# Tuning an antibody Fv against a bacterial four-helix bundle protein

The target is a bacterial four-helix bundle protein, possibly one domain of a longer chain. The binding site spans helical surfaces and the loops beside them.

Target sequence: MNQNQKSYVFTDLIVWQKAHKLTLIVYSITQSLPHEEIYSLTSQFRRSAISVPANIAEGFRRKGKFDKLKFLNYAQGSLEETRYYAILSKDLGYVDFNMLDLLSESITEVSFLLNSYSSTIAKNDYKSSSNFS

Starting antibody Fv: VH: QVQLVQSGAEVKKPGSSVKVSCKASGGTINNHLVSWVRQAPGQGLEYLGEVLPIVGTTNYNKKFKGRVTITADKSTSTAYMELSSLRSEDTAVYYCARLTYVYPKGKKPKDYWGQGTMVTVSS VL: DVVMTQSPLSLPVTLGQPASISCRSSQSFLNSTEASAINWFQQRPGQSPRRLIYKLSKRFSGVPDRFSGSGSGTDFTLKISRVEAEDVGVYYCMQNWKRQPTFGQGTKLEIK

A model of the two together, with the target as the first chain:
């Protein structure tokens, strides 16, 4: 397949790629959590992690600056929730400090990229489209 | 049952490179940290680095900075360790291991070790 | 680097008697959370290493309850309550703080 003919898609976004990798790390960790956590920590951790790239992808398809920034703000909220579950996983003794560091590095990278991407969108001129979205 | 199988022994000249493979059978390494540890003859254990294959994230012992490269191929569930600019003091048995850092309650955790690969660097 | 110093380096023991291996770190592990970086490994003759103890004092799968770990600050101990013939080998303490693991130099346990 000729890649030069593809339109620009959300999977081309570096911030999405890093958020997707974070989600994969969370799945790798949570698959080893005890069965008792399936409907609590495991489900919550996975849900918040998934929501980060999902909100980035949804914002990508929104047409107005305001709508794009709204979904990126949702992604930020989900990312902080994911940070909480990483800390909780360590404090409950499920992961060691090294695994928490791995998660924290990934989360911090995504946070930086989310802020950068949001800033870029906020600076774009959409004056001709200031109507409701 | 998970088993880690390493590539065979190697004899290398100083200044060359060696690449040791570590293939999982009966399971996968893709969503687990794979660590590399070496042991010079008659000496103790030394950490080299690790990889999380599913995302390619690595960590290296700073002592080996610039000489060790650790990679993984998810499609074959195989990890690799490459050591460059070999010296005679790099003569050692090189181990891969799937070391757990996630500790479920109620069951005791397990690690899995490869059989080791002897690398001899001779002038 | 955190240096882990073991003593003794050679430990001959009579079958059925207790054994104790000390490990001292160059860095203090100030609380139980930091001390959870302490692990112990065993390497039987001709075999790959295996982990015995994680999180300072918890046993890995397949490790008999005659093995116990303890310690705080800079001083850590592996104890074997009754040495058996299968316990022959080299024992390593290891710290994995800040993803720069270092091992002690090893203690060779032998049966007298």
């Amino acid at each position: 397949m000729n890649q030069n003919q593809k339109s620009y898609v959300f999977t081309d976004l570096i911030v999405w790629q890093k958020a997707h990798k974070l989600t994969l790390i969370v799945y790798s960790i949570t698959q080893s959590l005890p069965h008792e956590e399936i409907y609590s920590l495991t489900s919550q951790f996975r849900r918040s992690a998934i929501s980060v790239p999902a909100n980035i992808a949804e914002g990508f398809r929104r047409k107005g600056k305001f709508d794009k920034l709204k979904f990126l703000n949702y992604a930020q909220g989900s990312l902080e929730e994911t940070r909480y579950y990483a800390i909780l996983s360590k404090d409950l003794g499920y992961v060691d400090f090294n695994m928490l560091d791995l998660l924290s590095e990934s989360i911090t990278e995504v946070s930086f990229l989310l802020n950068s991407y949001s800033s870029t969108i906020a600076k774009n001129d959409y004056k001709s489209s200031s109507n409701f979205s | 049952q998970v088993q880690l199988v390493q590539s065979g022994a190697e004899v290398k000249k100083p200044g060359s490179s060696v690449k040791v493979s570590c293939k999982a059978s009966g399971g996968t390494i893709n969503n687990h940290l794979v660590s590399w540890v070496r042991q010079a003859p008659g000496q103790g254990l030394e950490y080299l680095g690790e990889v999380l294959p599913i995302v390619g994230t690595t960590n290296y012992n700073k002592k080996f900075k610039g000489r060790v490269t650790i990679t993984a191929d998810k499609s074959t569930s195989t990890a690799y360790m490459e050591l460059s600019s070999l010296r005679s003091e790099d003569t050692a048995v090189y181990y891969c291991a799937r070391l757990t850092y996630v500790y479920p309650k109620g069951k005791k955790p397990k690690d899995y070790w490869g059989q080791g690969t002897m690398v001899t660097v001779s002038s | 680097d955190v240096v882990m110093t073991q003593s003794p380096l050679s430990l001959p023991v009579t079958l059925g008697q207790p054994a104790s291996i000390s490990c001292r770190s160059s860095q203090s592990f100030l609380n139980s959370t930091e001390a959870s970086a302490i692990n112990w490994f065993q390497q039987r003759p001709g075999q790959s290493p295996r982990r015995l103890i994680y999180k300072l004092s918890k046993r890995f799968s397949g490790v008999p309850d005659r093995f116990s770990g303890s310690g705080s600050g800079t001083d850590f101990t592996l104890k074997i309550s009754r040495v058996e013939a299968e316990d022959v080998g080299v024992y390593y303490c290891m710290q994995n703080w800040k993803r720069q693991p270092t091992f002690g130099q090893g203690t060779k346990l032998e049966i007298k």

One side of the site runs from target Lys21 to Glu36 and includes the hydrophobic pair Leu24 and Ile25. The other runs from Lys90 to Glu105, with a loop from Gly93 to Asp96 that offers backbone hydrogen bonds.

Antibody residues are marked VH or VL and numbered sequentially along each chain, not by an antibody numbering scheme. Each variant adds one mutation to the working design, meaning the best design so far, and is compared with it. All structures and outcomes here come from computation, not experiment.

## 1. VL Asn96His

VL Asn96, in CDR-L3, hydrogen bonds through its backbone to target Asn98. With histidine here, the Fv is predicted to bind much like the working design.

The histidine only grazes target Asp96 and Asn98, suggesting that the lost hydrogen bond contributes little. Asparagine stays.

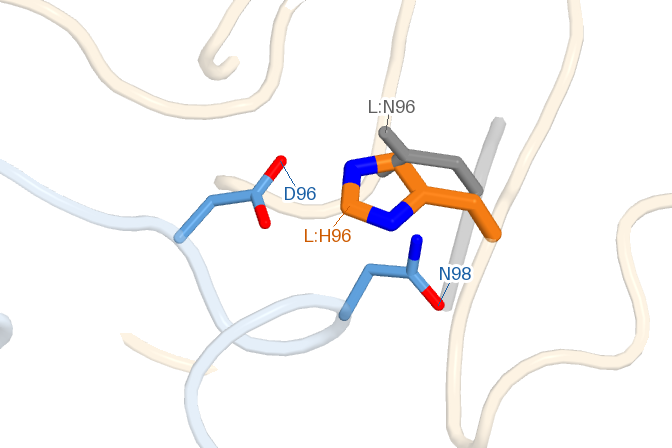
VL Asn96His near target Asp96 and Asn98, with the old side chain gray, the new one orange and target residues blue. Each close-up shows one of several predicted models, with close polar atoms joined by dashes; the discussion ignores those that don't recur across predictions.

## 2. VH Val55Arg

VH Val55, in CDR-H2, rests against target Lys21, Leu24 and Ile25. Should the Fv carry arginine here, its affinity is expected to fall sharply.

The variant has no reliably modelled pose, so its contacts are unknown. A long, positive side chain plausibly suits neither the hydrophobic patch nor the adjoining lysine. Valine is retained.

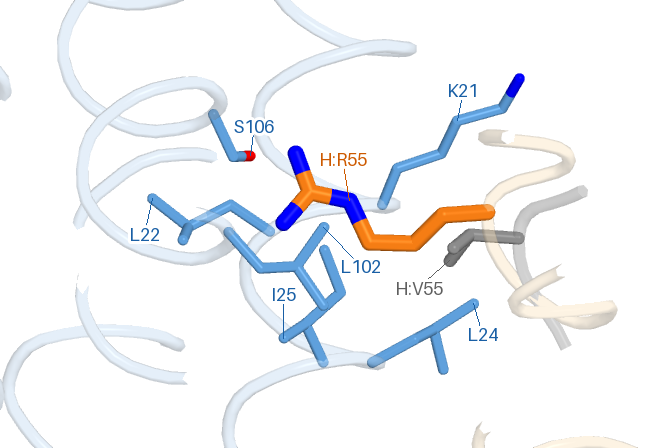
VH Val55Arg, overlaid on the working design's pose, near target Lys21, Leu24, Ile25 and Leu102.

## 3. VH Val55Trp

Tryptophan now replaces the same valine against target Lys21, Leu24 and Ile25. Taken alone, this mutation is predicted to make binding much weaker.

Again, no dependable pose emerges. Since a large hydrophobic residue fares badly too, size is probably a constraint here, and the compact valine remains.

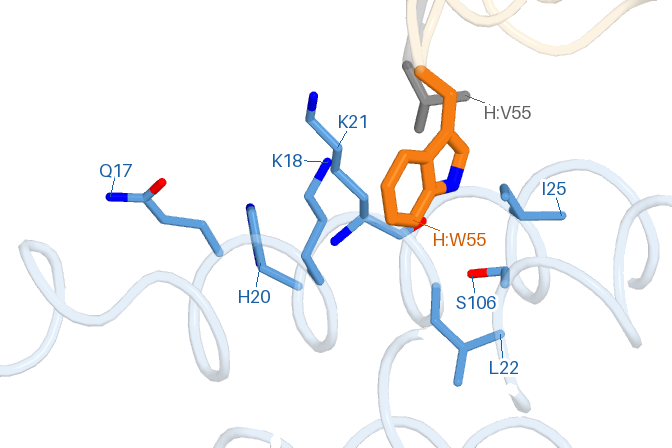
VH Val55Trp, overlaid on the working design's pose, near target His20, Lys21 and Ile25.

## 4. VH Lys105Arg

VH Lys105, in CDR-H3, lies against target Tyr94. With arginine, the Fv is predicted to grip the target better.

The arginine forms a salt bridge with target Glu36. Both side chains are positive, so the gain likely comes from the reach and hydrogen-bonding geometry of the guanidinium group. This variant becomes the working design.

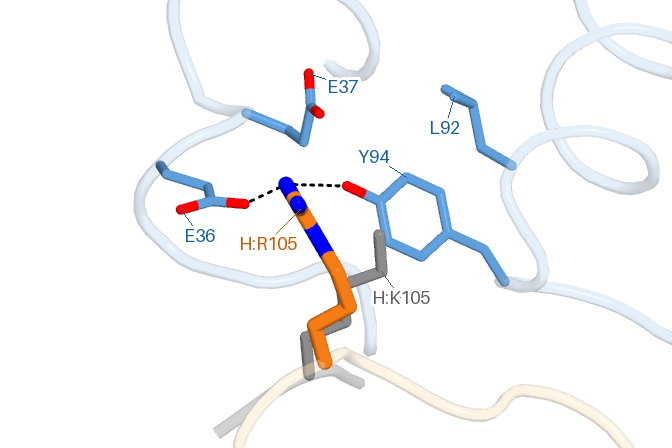
VH Lys105Arg with target Glu36, Glu37, Leu92 and Tyr94.

## 5. VH Asn31His

VH Asn31, in CDR-H1, touches target Ser28 and Gln31, hydrogen bonding to the serine through its backbone and to the glutamine through its side chain. The histidine variant's predicted affinity increases greatly.

Histidine still touches both residues, but its one hydrogen bond runs from its side chain to target Ser28. The ring may fit this helical surface better, although the contacts do not fully explain so large a gain. The mutation joins VH Lys105Arg in the working design.

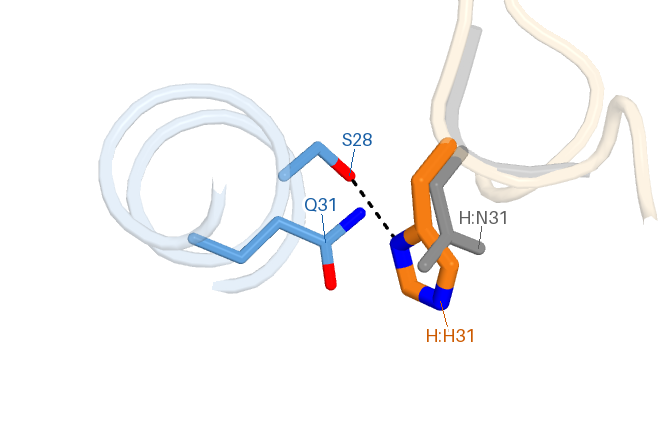
VH Asn31His with target Ser28 and Gln31.

## 6. VH Glu50Thr

VH Glu50, in CDR-H2, has no persistent contact with the target in the working design. With threonine in its place, the Fv is predicted to bind more loosely.

Threonine makes no lasting contact either. VH Leu33 and Leu52 gain packing, but VL Trp97 loses its packing with target Phe97, as does VL Arg99 with target Asn98. The cost may therefore be indirect, arising as neighbours settle around a shorter side chain. Glutamate stays.

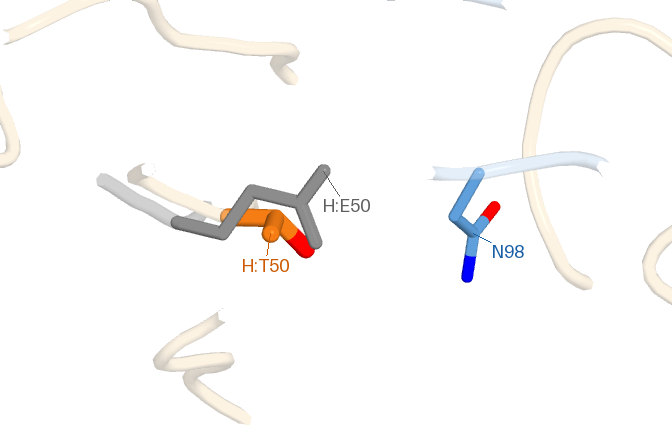
VH Glu50Thr with target Asn98.

## 7. VL Lys98Phe

VL Lys98, in CDR-L3, only brushes target Phe97. Should the Fv carry phenylalanine here, its affinity is expected to fall.

The new ring finds no stable partner on the target. Some VH contacts form elsewhere, while packing is lost between VH Tyr101 and target Met99, VH Pro104 and target Pro34, and VL Arg99 and target Asn98. This rearrangement may account for the decline, and the mutation is dropped.

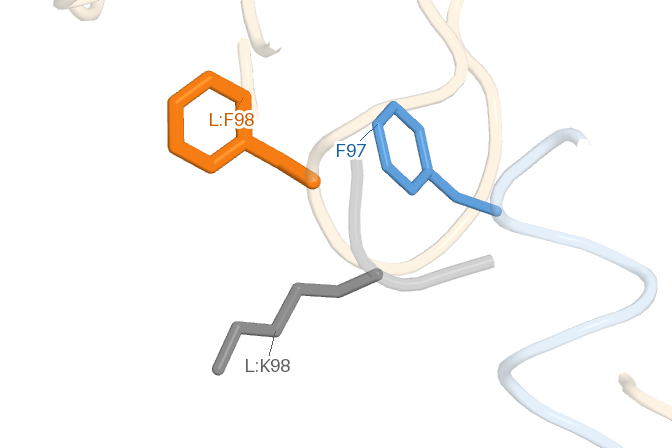
VL Lys98Phe with target Phe97.

## 8. VH Tyr101Arg

VH Tyr101, in CDR-H3, sits against target Asp96 and Met99. By prediction, the arginine variant may well bind as tightly as the working design.

Arginine keeps that packing and adds a salt bridge and a backbone-to-backbone hydrogen bond with target Asp96. The cost of desolvating and ordering a flexible, charged side chain may cancel those gains. The working design is unchanged.

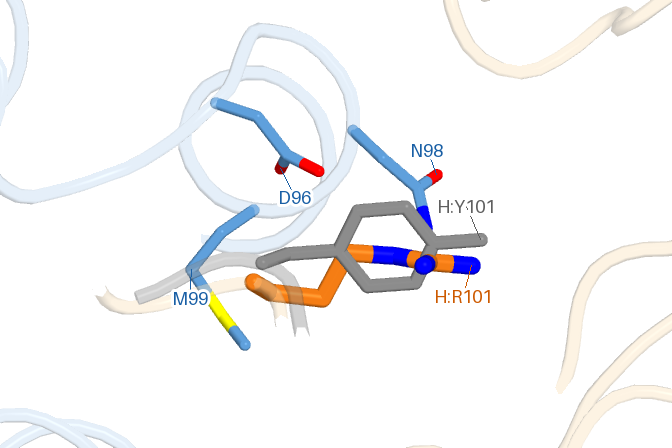
VH Tyr101Arg with target Asp96, Asn98 and Met99.

## 9. VH Tyr101His

Histidine now replaces the same tyrosine beside target Asp96 and Met99. With this mutation, the Fv is predicted to grip the target far better.

Histidine hydrogen bonds to target Asp96 through both backbone and side chain, and nestles against Asp96, Asn98 and Met99. Elsewhere, VH Glu50 gains a hydrogen bond to target Asn98, and VH Leu33 reaches target Leu102. A compact polar ring seems to combine bonding with a close fit. The mutation is carried forward.

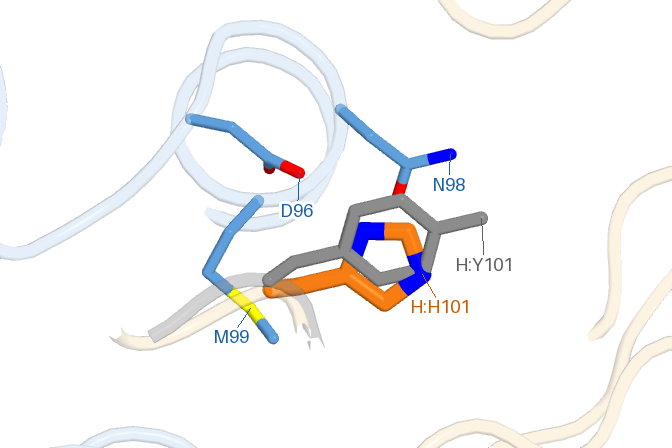
VH Tyr101His with target Asp96, Asn98 and Met99.

## 10. VH Arg105Trp

VH Arg105 forms a salt bridge with target Glu36 and now also touches and hydrogen bonds to target Tyr94. The tryptophan variant's computed affinity decreases.

Tryptophan leans on target Pro34 and Glu36 but makes neither polar bond, and VH Pro104 loses contact with target Pro34. Extra packing by VH Val102 and Tyr103 apparently cannot compensate. Arginine is kept.

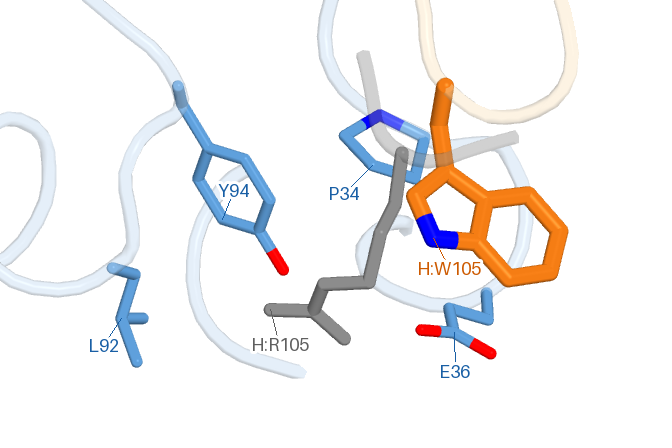
VH Arg105Trp with target Pro34, Glu36, Leu92 and Tyr94.

## 11. VL Thr33Asp

VL Thr33, in CDR-L1, makes only glancing contact with target Lys90 and Phe97. With aspartate here, the Fv is predicted to bind much as before.

Aspartate forms a salt bridge with target Lys90 but also approaches the negative target Asp91. Attraction and repulsion probably offset each other, and threonine stays.

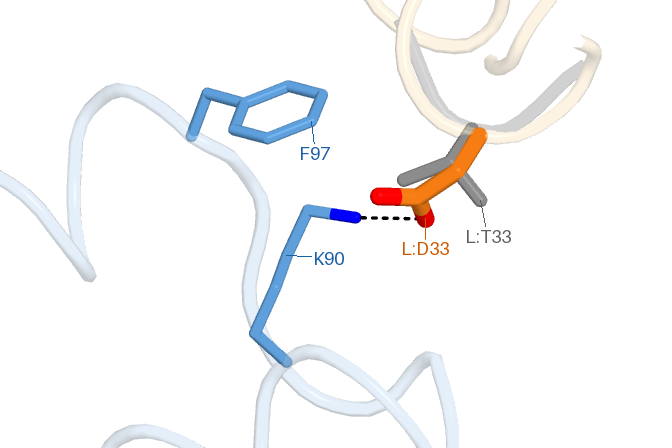
VL Thr33Asp with target Lys90 and Phe97.

## 12. VH His101Asn

VH His101 hydrogen bonds to target Asp96 and fits against Asp96, Asn98 and Met99. Should the Fv carry asparagine instead, its affinity is expected to drop.

Asparagine preserves the hydrogen bonds but loses the packing with target Asn98. Nearby, VH Val102 and Tyr103 gain contacts while VH Pro104 leaves target Pro34. Of the residues tried here, only histidine lies closely against target Asn98, suggesting that its shape matters alongside its bonds. Histidine remains.

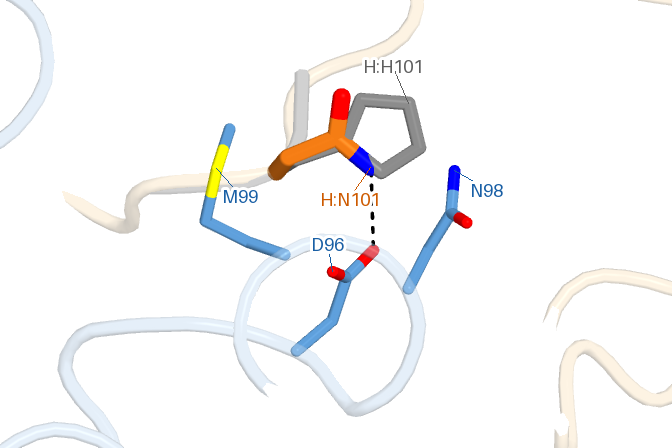
VH His101Asn with target Asp96, Asn98 and Met99.

## 13. VL Ala37Ser

VL Ala37, in CDR-L1, lightly touches target Phe97. Taken alone, the change to serine is predicted to leave binding about as tight.

Serine makes the same faint contact, and its hydroxyl appears to find no partner on the target. The mutation is not adopted.

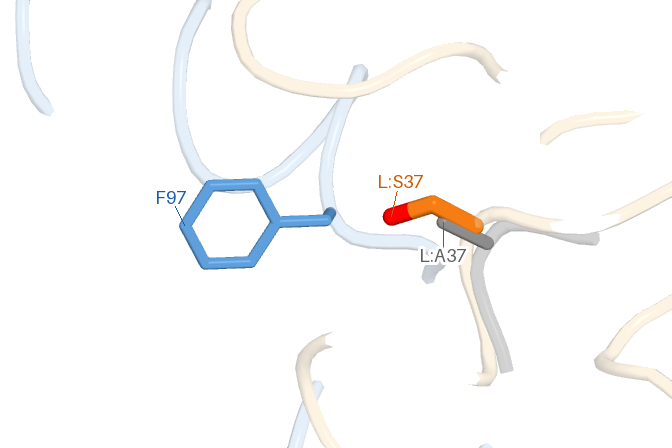
VL Ala37Ser with target Phe97.

## 14. VL Glu34Tyr

VL Glu34, also in CDR-L1, just reaches target Phe97. With tyrosine, the Fv's modelled grip is about the same.

Tyrosine does settle against target Phe97, but extra contact may be worth little at a ring that VL Trp97 already engages. Glutamate is retained.

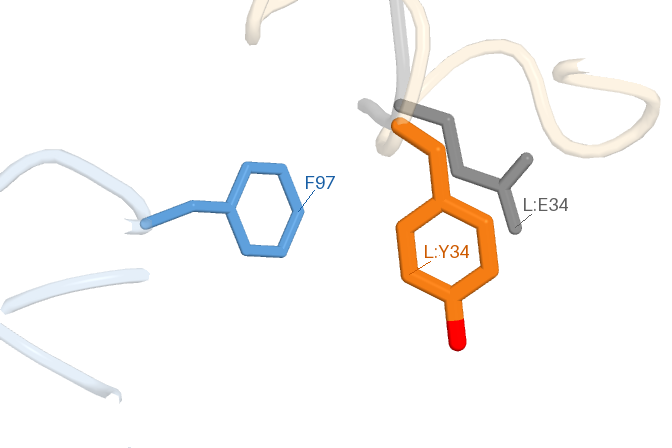
VL Glu34Tyr with target Phe97.

## 15. VH Pro104Ser

VH Pro104, in CDR-H3, rests on target Pro34. The serine variant's predicted affinity is essentially maintained.

Serine keeps the contact, which suggests that proline's rigid ring is not essential here. With no clear gain, proline stays.

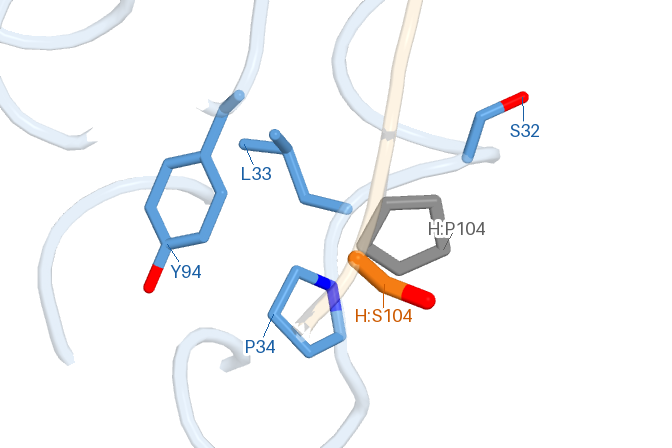
VH Pro104Ser with target Ser32, Leu33, Pro34 and Tyr94.

## 16. VH Glu50Tyr

In the current working design, VH Glu50 hydrogen bonds to target Asn98. With tyrosine here, the Fv is predicted to bind about equally well.

Tyrosine trades that bond for packing against target Leu102. VH Thr57, VL Ala37 and VL Asn96 gain contacts, while VH Leu33 and VL Arg99 lose some. These exchanges seem to balance, and tyrosine may fill space that threonine leaves empty. Glutamate is kept.

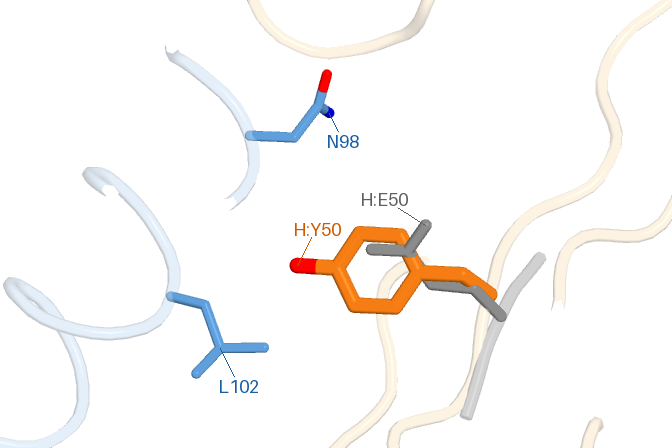
VH Glu50Tyr with target Asn98 and Leu102.

## What this target wants from a binder

The best design combines VH Asn31His + VH Tyr101His + VH Lys105Arg, with VL unchanged. It is predicted to bind far more tightly than the starting Fv, and its interface is modelled with confidence.

Final sequence: VH: QVQLVQSGAEVKKPGSSVKVSCKASGGTINHHLVSWVRQAPGQGLEYLGEVLPIVGTTNYNKKFKGRVTITADKSTSTAYMELSSLRSEDTAVYYCARLTHVYPRGKKPKDYWGQGTMVTVSS VL: DVVMTQSPLSLPVTLGQPASISCRSSQSFLNSTEASAINWFQQRPGQSPRRLIYKLSKRFSGVPDRFSGSGSGTDFTLKISRVEAEDVGVYYCMQNWKRQPTFGQGTKLEIK

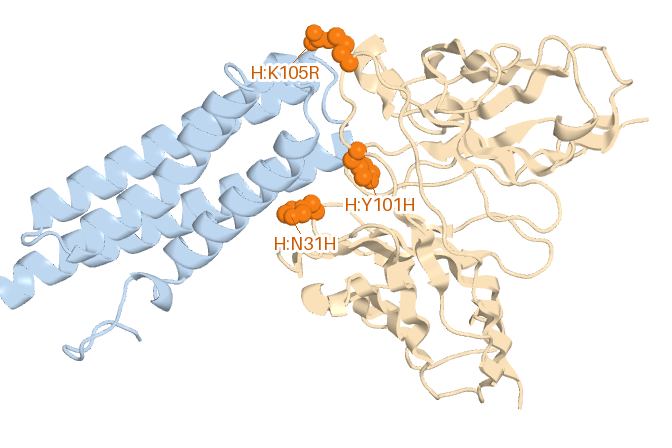
The final complex, with the target pale blue, the Fv pale orange and side chains that differ from the start shown as orange spheres.

The predictions favor a CDR-H3 that pairs with the target's loop backbone, VH His101 with target Asp96 and VH Tyr103 with target Tyr94. They favor compact polar rings at VH 101, beside target Asp96, Asn98 and Met99, and at VH 31, beside target Ser28 and Gln31. VH 105 does best with an arginine that reaches target Glu36, and VH 55 with a small hydrophobic side chain against target Leu24 and Ile25. In the model, VL supports these contacts through Trp97 on target Phe97, Lys55 on the backbone of target Gly93, and Arg99 on target Asp101 and Glu105, although no variant tests those positions.

The predictions disfavor bulky residues at VH 55, threonine at VH 50, asparagine in place of VH His101, tryptophan at VH 105 and phenylalanine at VL 98. They are largely indifferent to the changes tried in CDR-L1, at VL 96 and at VH 104. An added salt bridge or aromatic contact does not by itself raise predicted affinity, so each is best weighed against nearby charges and the contacts it displaces.